The target is a YjcQ family protein from Eubacteriales.

Target sequence: MDFDSKQKVLVAIYMEYQKDIPEMGFIHSQSVGLEWETFVIALSKLENEGLIRGVNFVKGGGKILSAFMDNVMMTPYGLHYVETKLNIQPEKTGLEKMKGISQNVAAWGWSEAKDFAAKVLSEIIQSQAGIK

Starting binder sequence: MVTPEDVLKELRKNKIKYKVNKGVVTPDGIAIAIESDDPEEIIKFLKKKGLISSENLERDEDSDSYVFQPGPVAIRKIR

Modelled complex:
Amino acid sequence: MDFDSKQKVLVAIYMEYQKDIPEMGFIHSQSVGLEWETFVIALSKLENEGLIRGVNFVKGGGKILSAFMDNVMMTPYGLHYVETKLNIQPEKTGLEKMKGISQNVAAWGWSEAKDFAAKVLSEIIQSQAGIK
Amino acid sequence: MVTPEDVLKELRKNKIKYKVNKGVVTPDGIAIAIESDDPEEIIKFLKKKGLISSENLERDEDSDSYVFQPGPVAIRKIR
Repeated sequence: MDFDSKQKVLVAIYMEYQKDIPEMGFIHSQSVGLEWETFVIALSKLENEGLIRGVNFVKGGGKILSAFMDNVMMTPYGLHYVETKLNIQPEKTGLEKMKGISQNVAAWGWSEAKDFAAKVLSEIIQSQAGIK
Repeated sequence: MVTPEDVLKELRKNKIKYKVNKGVVTPDGIAIAIESDDPEEIIKFLKKKGLISSENLERDEDSDSYVFQPGPVAIRKIR
């Protein structure tokens, strides 16, 4: 399965979104394996296309210096896009969705996604067990 | 070099009210924002302590934020 830079960022946001309390600061250029400029352009495209909302960029010297991710949300279109691409049943729980992703992610040829999926799955399991 | 923790330590030491936003991402991967009801008070204080300077401080009007370079700290009004 192939992912362009925009899709990589969207899938990472989707995975974090499955947590009861998402922390979108975990989606950054290193966690998805992109250069900074590619990453921020991907965020801009996703927001322009209505797949996510709530990104706030901080600019200086004609460049994007940082991005506030704390209000980032998947839109209904963004959820549909990812769930169609990954063949995920929308009615499953976040835990079930992340278990399915973690079982398949190694075949994507995208090592950062494997690590991020494992992290998110572990955090969901720990949260449900009351372990912090 | 001034770190986010150096800034937070001075704010705590002087009992300056603030919130930390950990949802900020930068090219360097280390990111916080300091949010305050009065971000200008924070700016003035950090300048007085020598932790930031006017030459390194940039204002971004679209996000209503102050960012200093180099450094992974932004300062803005509580949203």

All structures and binding effects here are computed, not measured, and could be mistaken.

Benchmarked against the starting design, the G23L variant ranks lower for predicted binding. The binder's G23 sits in a loop and forms a backbone hydrogen bond with target M69. With leucine there, the binder cannot be placed reliably on the target. Glycine permits backbone shapes that other residues find costly, and this loop may need one.

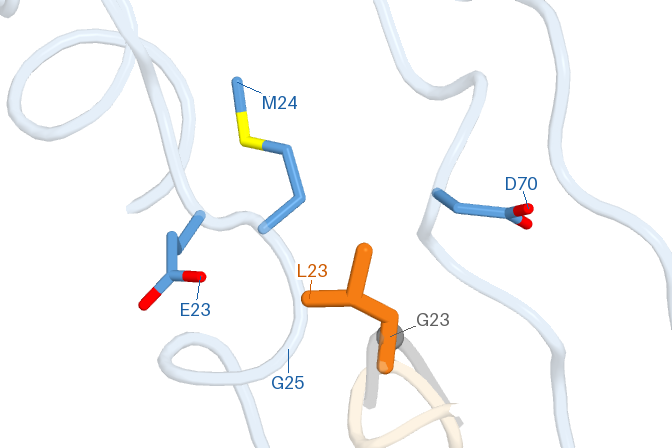
G23L near target E23, M24, G25 and D70, with the old side chain in gray, the new one in orange and target residues in blue. Each close-up shows one of several predicted models, with close polar atoms joined by dashes; only those that persist from model to model count as bonds in the text.

V24I/A33Y is predicted to weaken binding. The binder's V24, in the same loop, and A33, on its second strand, both rest against target F68. Enlarging both may crowd that ring, but the modeled complex is too uncertain to say, and neither change can be blamed alone.

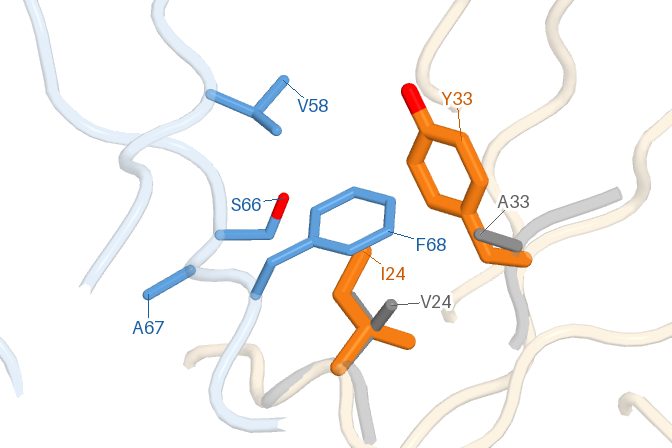
V24I/A33Y with target V58, S66, A67 and F68.

When A33G is modeled, the complex is stabilized. Without its methyl group, binder position 33 only grazes target F68. Elsewhere, binder E58 shifts from target G60 to L65, binder R76 gains a hydrogen bond to target N56, and binder S63 leaves target V58. Making room for the ring may let the surrounding surfaces settle together. This variant becomes the current lead.

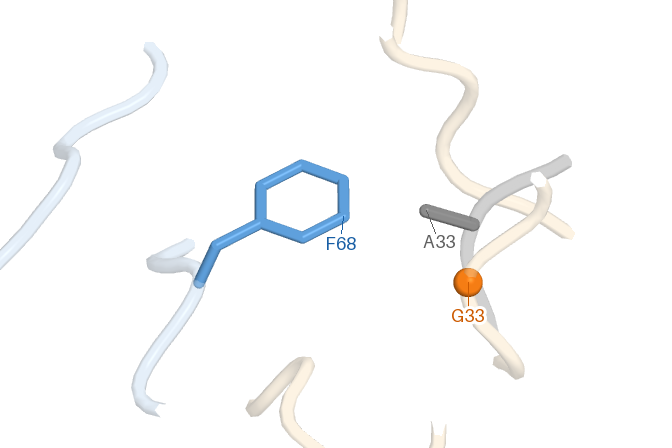
A33G beside target F68.

If G23W were made, binding would probably be compromised. The tryptophan keeps the backbone hydrogen bond to target M69 and adds contact with target E23, G25, M69 and D70. Those additions do not explain the decline, but as with leucine, giving up glycine may strain the loop.

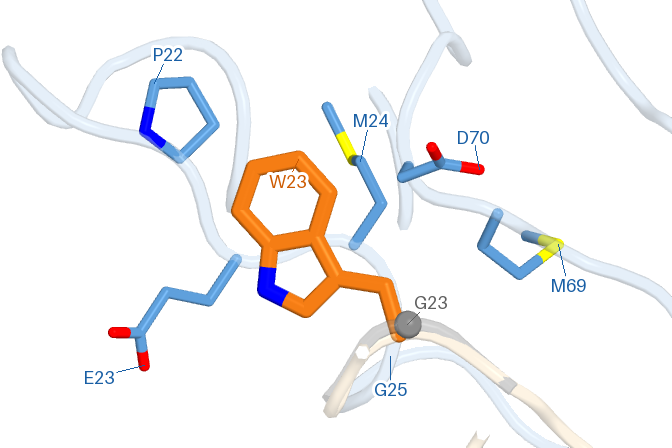
G23W among target P22, E23, M24, G25, M69 and D70.

In silico, V67L should lower affinity for the target. On the binder's fourth strand, V67 lies against target V58 and L65. Leucine keeps L65 and reaches S66, but loses V58. Trading a hydrophobic partner for a polar one is plausibly a poor exchange, and valine also suits a strand better.

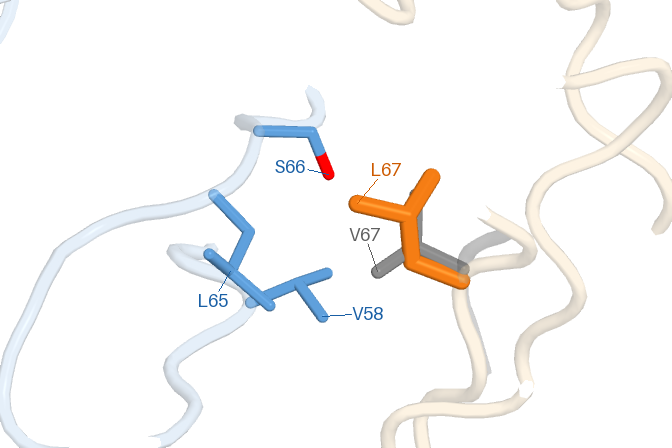
V67L with target V58, L65 and S66.

In the G33W variant, predicted recognition of the target is much poorer. Where glycine left room for target F68, the largest side chain now stands, and no dependable binding arrangement emerges. Crowding is the likely cause, in keeping with the benefit of trimming alanine here.

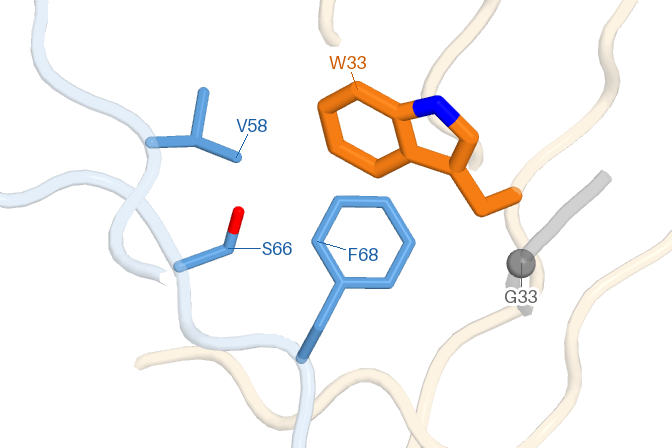
G33W with target V58, S66 and F68.

Against the current lead, N21D ranks far lower for predicted binding. N21, on the binder's first strand, touches target F68 and D70 and hydrogen-bonds to D70. With aspartate, the binder's placement becomes uncertain. The shape is nearly the same, so the likely problem is a hydrogen-bond donor becoming a negative charge beside another negative charge.

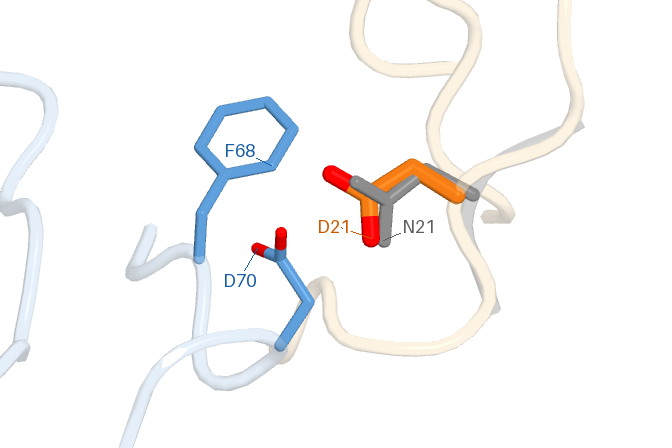
N21D beside target F68 and D70.

V25W is predicted to weaken binding sharply. The binder's loop residue V25 nestles among target G25, H28, W36, A67 and M69, while its backbone hydrogen-bonds to that of A67. The variant yields no trustworthy complex, suggesting that this largely hydrophobic pocket cannot hold a tryptophan.

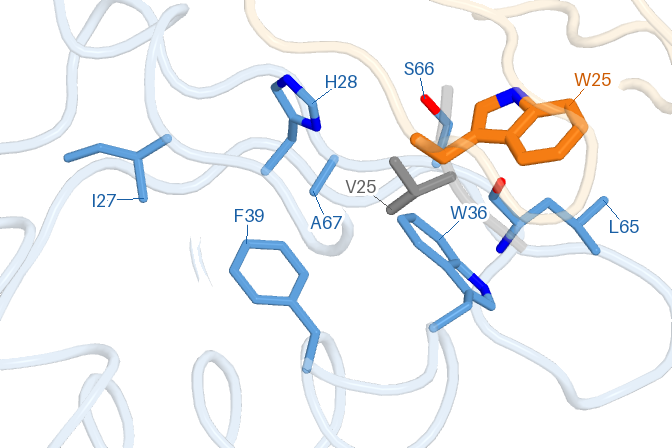
V25W with target I27, H28, W36, F39, L65, S66 and A67.

When G23N/V25E is modeled, the complex is strongly destabilized. Both binder positions supplied backbone hydrogen bonds, to target M69 and A67 respectively, and now the binder has no well-defined position. Losing the glycine and burying a charge in the pocket could each be costly, but this variant cannot separate them.

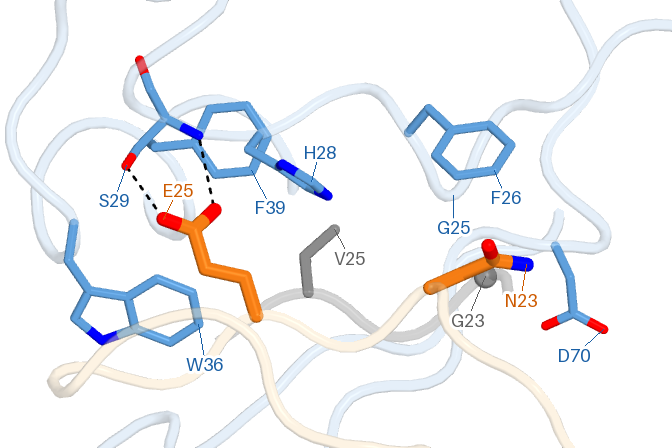
G23N/V25E with target G25, F26, H28, S29, W36, F39 and D70.

If G23L/D28Y/A74W were made, binding would probably be severely compromised. Besides replacing the loop glycine, this enlarges binder D28, a loop residue that skims target Q30, and A74, which meets target F68 from the fifth strand. No reliable complex results. G23L was already unfavorable alone, and tryptophan may crowd F68, though each change's share is unknown.

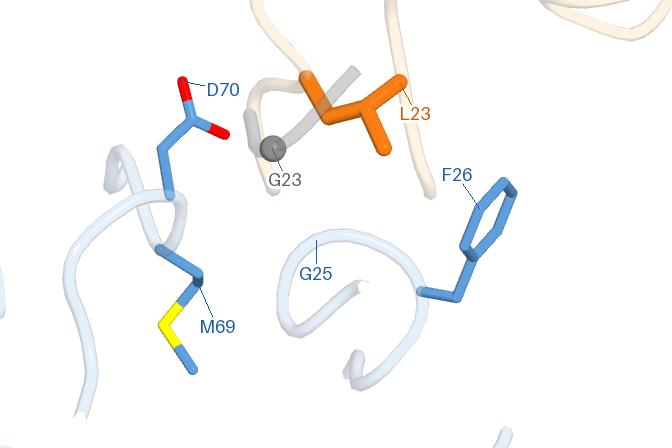
G23L, from the G23L/D28Y/A74W variant, with target G25, F26, M69 and D70.

In silico, E35W should reduce affinity. E35, on the binder's second strand, lies close to the like-charged target D70. Tryptophan removes that repulsion and leans against D70, and binder V67 picks up target S66. However, binder R76 loses both its salt bridge to D70 and its hydrogen bond to target N56, which probably outweighs the relief.

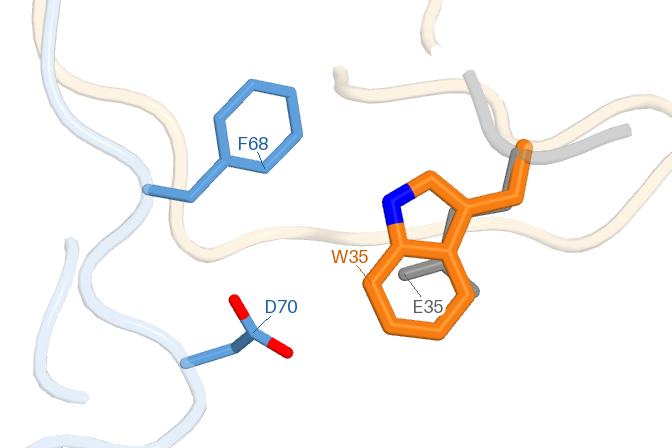
E35W beside target F68 and D70.

In the V25I/P27E variant, predicted recognition of the target is better. Isoleucine keeps all of valine's pocket contacts and the backbone bond to target A67, and also reaches target F39. Further along the binder loop, glutamate touches target W36 as proline did, but the backbone hydrogen bond to target Q30 is lost. Fuller packing of the pocket is an attractive explanation, although neither change is tested alone. Both are carried forward in the current lead.

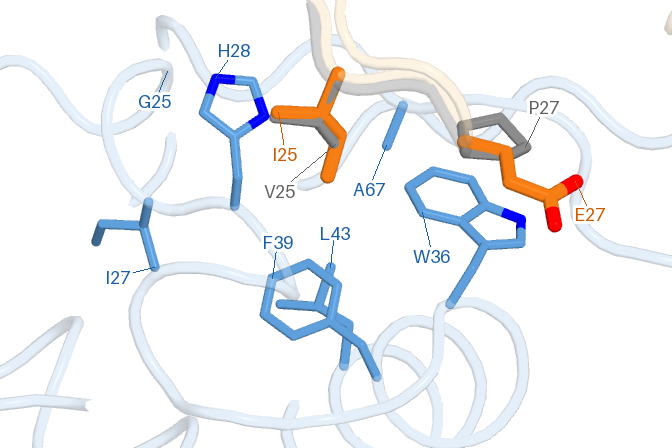
V25I/P27E with target G25, I27, H28, W36, F39, L43 and A67.

Compared with the current lead, I25Q ranks far lower for predicted binding. Glutamine keeps the backbone bond to target A67 and adds hydrogen bonds to the backbone of target G25 and I27, but loses F39 and its snug contact with A67. The new bonds apparently cannot pay for burying a polar group and giving up hydrophobic packing.

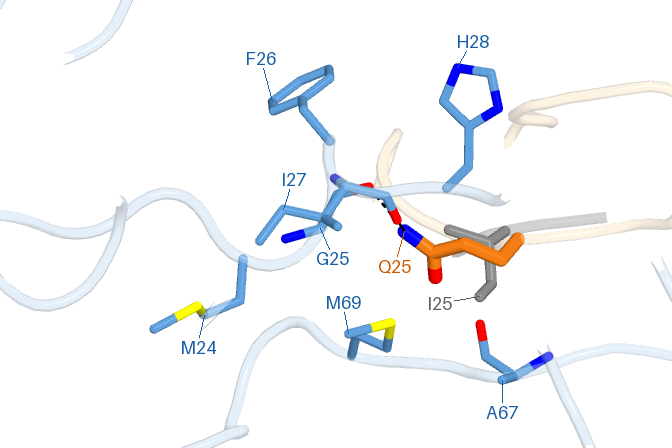
I25Q with target M24, G25, F26, I27, H28, A67 and M69.

T26S has essentially no predicted effect on binding. Either side chain at this binder loop position only brushes target W36, L65 and S66. Binder E27 gains a backbone hydrogen bond to target Q30 and binder E58 regains target G60, while binder R76 loses its bond to target N56. The threonine methyl seems dispensable, and the current lead stays as it is.

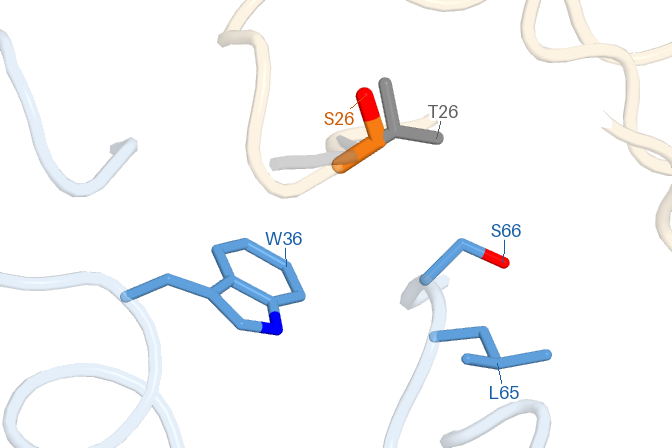
T26S with target W36, L65 and S66.

When T26L/E27K is modeled, the complex is destabilized. Leucine settles against target S66, and lysine touches target W36 as glutamate did. Binder I25 gains a backbone hydrogen bond to S66 and binder V67 also meets that serine, while binder S63 loses a hydrogen bond to the backbone of target F57. These contacts do not clearly explain the result, and either the added bulk or the reversed charge could be responsible.

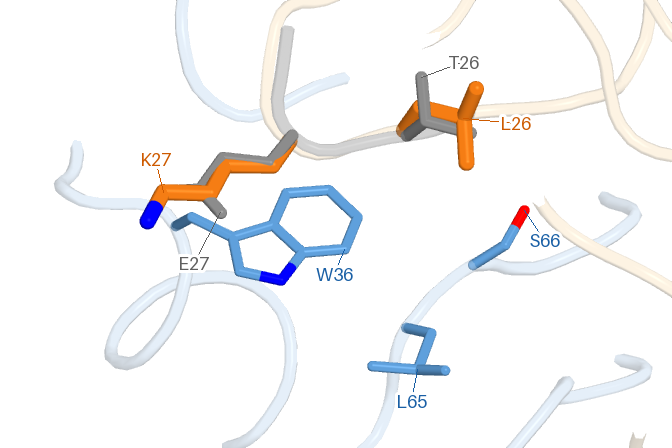
T26L/E27K with target W36, L65 and S66.

If T26S/R59Y/P70K were made, binding would probably be improved. On the binder's third strand, R59 grazed target K59, whereas tyrosine has no lasting target contact, and neither residue at binder loop position 70 has one. The contacts with target Q30 and G60 seen with T26S return, and binder S63 loses its bond to target F57. Since T26S alone was neutral, the gain presumably involves the other changes, perhaps by removing a positive charge near K59, but the contacts do not settle it. This variant becomes the current lead.

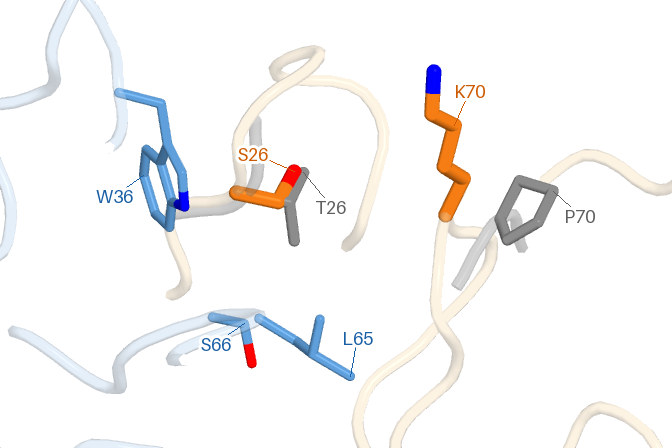
T26S and P70K, from the T26S/R59Y/P70K variant, with target W36, L65 and S66.

In silico, G33A should lower affinity greatly. The restored methyl presses on target F68 again. Binder N21 loses its packing against target D70, binder E35 moves away from D70, and binder D60 loses a hydrogen bond to the backbone of target K59. One methyl seems enough to shift the binder's seating, which agrees with the earlier results at this position.

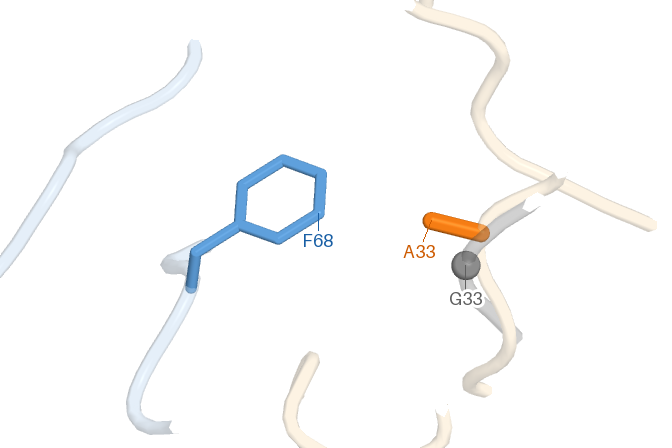
G33A beside target F68.

In the R79Q variant, predicted recognition of the target is better. The binder's last residue, R79, makes only glancing contact with target N56, and glutamine makes no persistent contact at all. The contacts offer no clear reason for the gain. The change is kept.

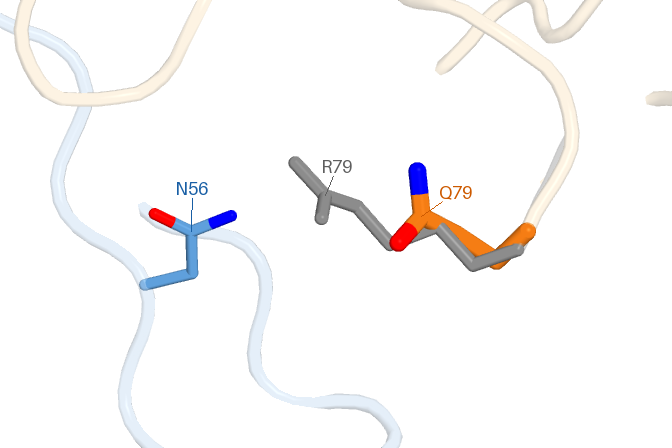
R79Q near target N56.

This last variant is the best overall, carrying V25I/T26S/P27E/A33G/R59Y/P70K/R79Q. It ranks far above the starting design for predicted binding, and its interface is modeled with confidence.

Final binder sequence: MVTPEDVLKELRKNKIKYKVNKGVISEDGIAIGIESDDPEEIIKFLKKKGLISSENLEYDEDSDSYVFQKGPVAIRKIQ

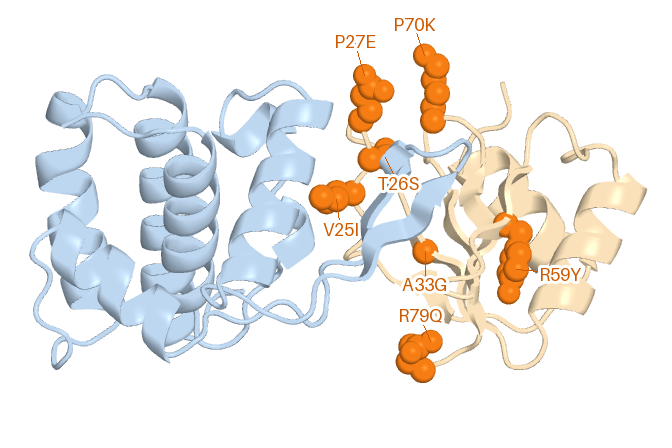
The whole final complex, with the target in pale blue, the binder in pale orange and side chains that differ from the start as orange spheres.

The predictions favor a binder whose loop makes backbone hydrogen bonds to target M69 and A67, using glycine at position 23 and a medium-sized, branched hydrophobic residue at 25. Isoleucine there reaches target F39 in the pocket beside W36, whereas tryptophan and glutamine fare badly. Next to it, serine or threonine serves at binder position 26, and binder E27 meets target W36 and Q30.

Target F68 appears to need room. Binder N21, V24, A74 and R76 surround it, and position 33 does best as glycine, with even alanine disfavored. At target D70, the models favor a neutral hydrogen-bond donor at binder position 21 and a salt bridge from binder R76. Along target V58, K59, G60 and L65, binder E58, D60, S65 and V67 complete the interface, with valine preferred over leucine at 67.

The changes to avoid, on these predictions, are replacing either glycine, crowding target F68, putting a very large or polar side chain in the pocket, adding negative charge beside target D70, and disturbing the salt bridge to it.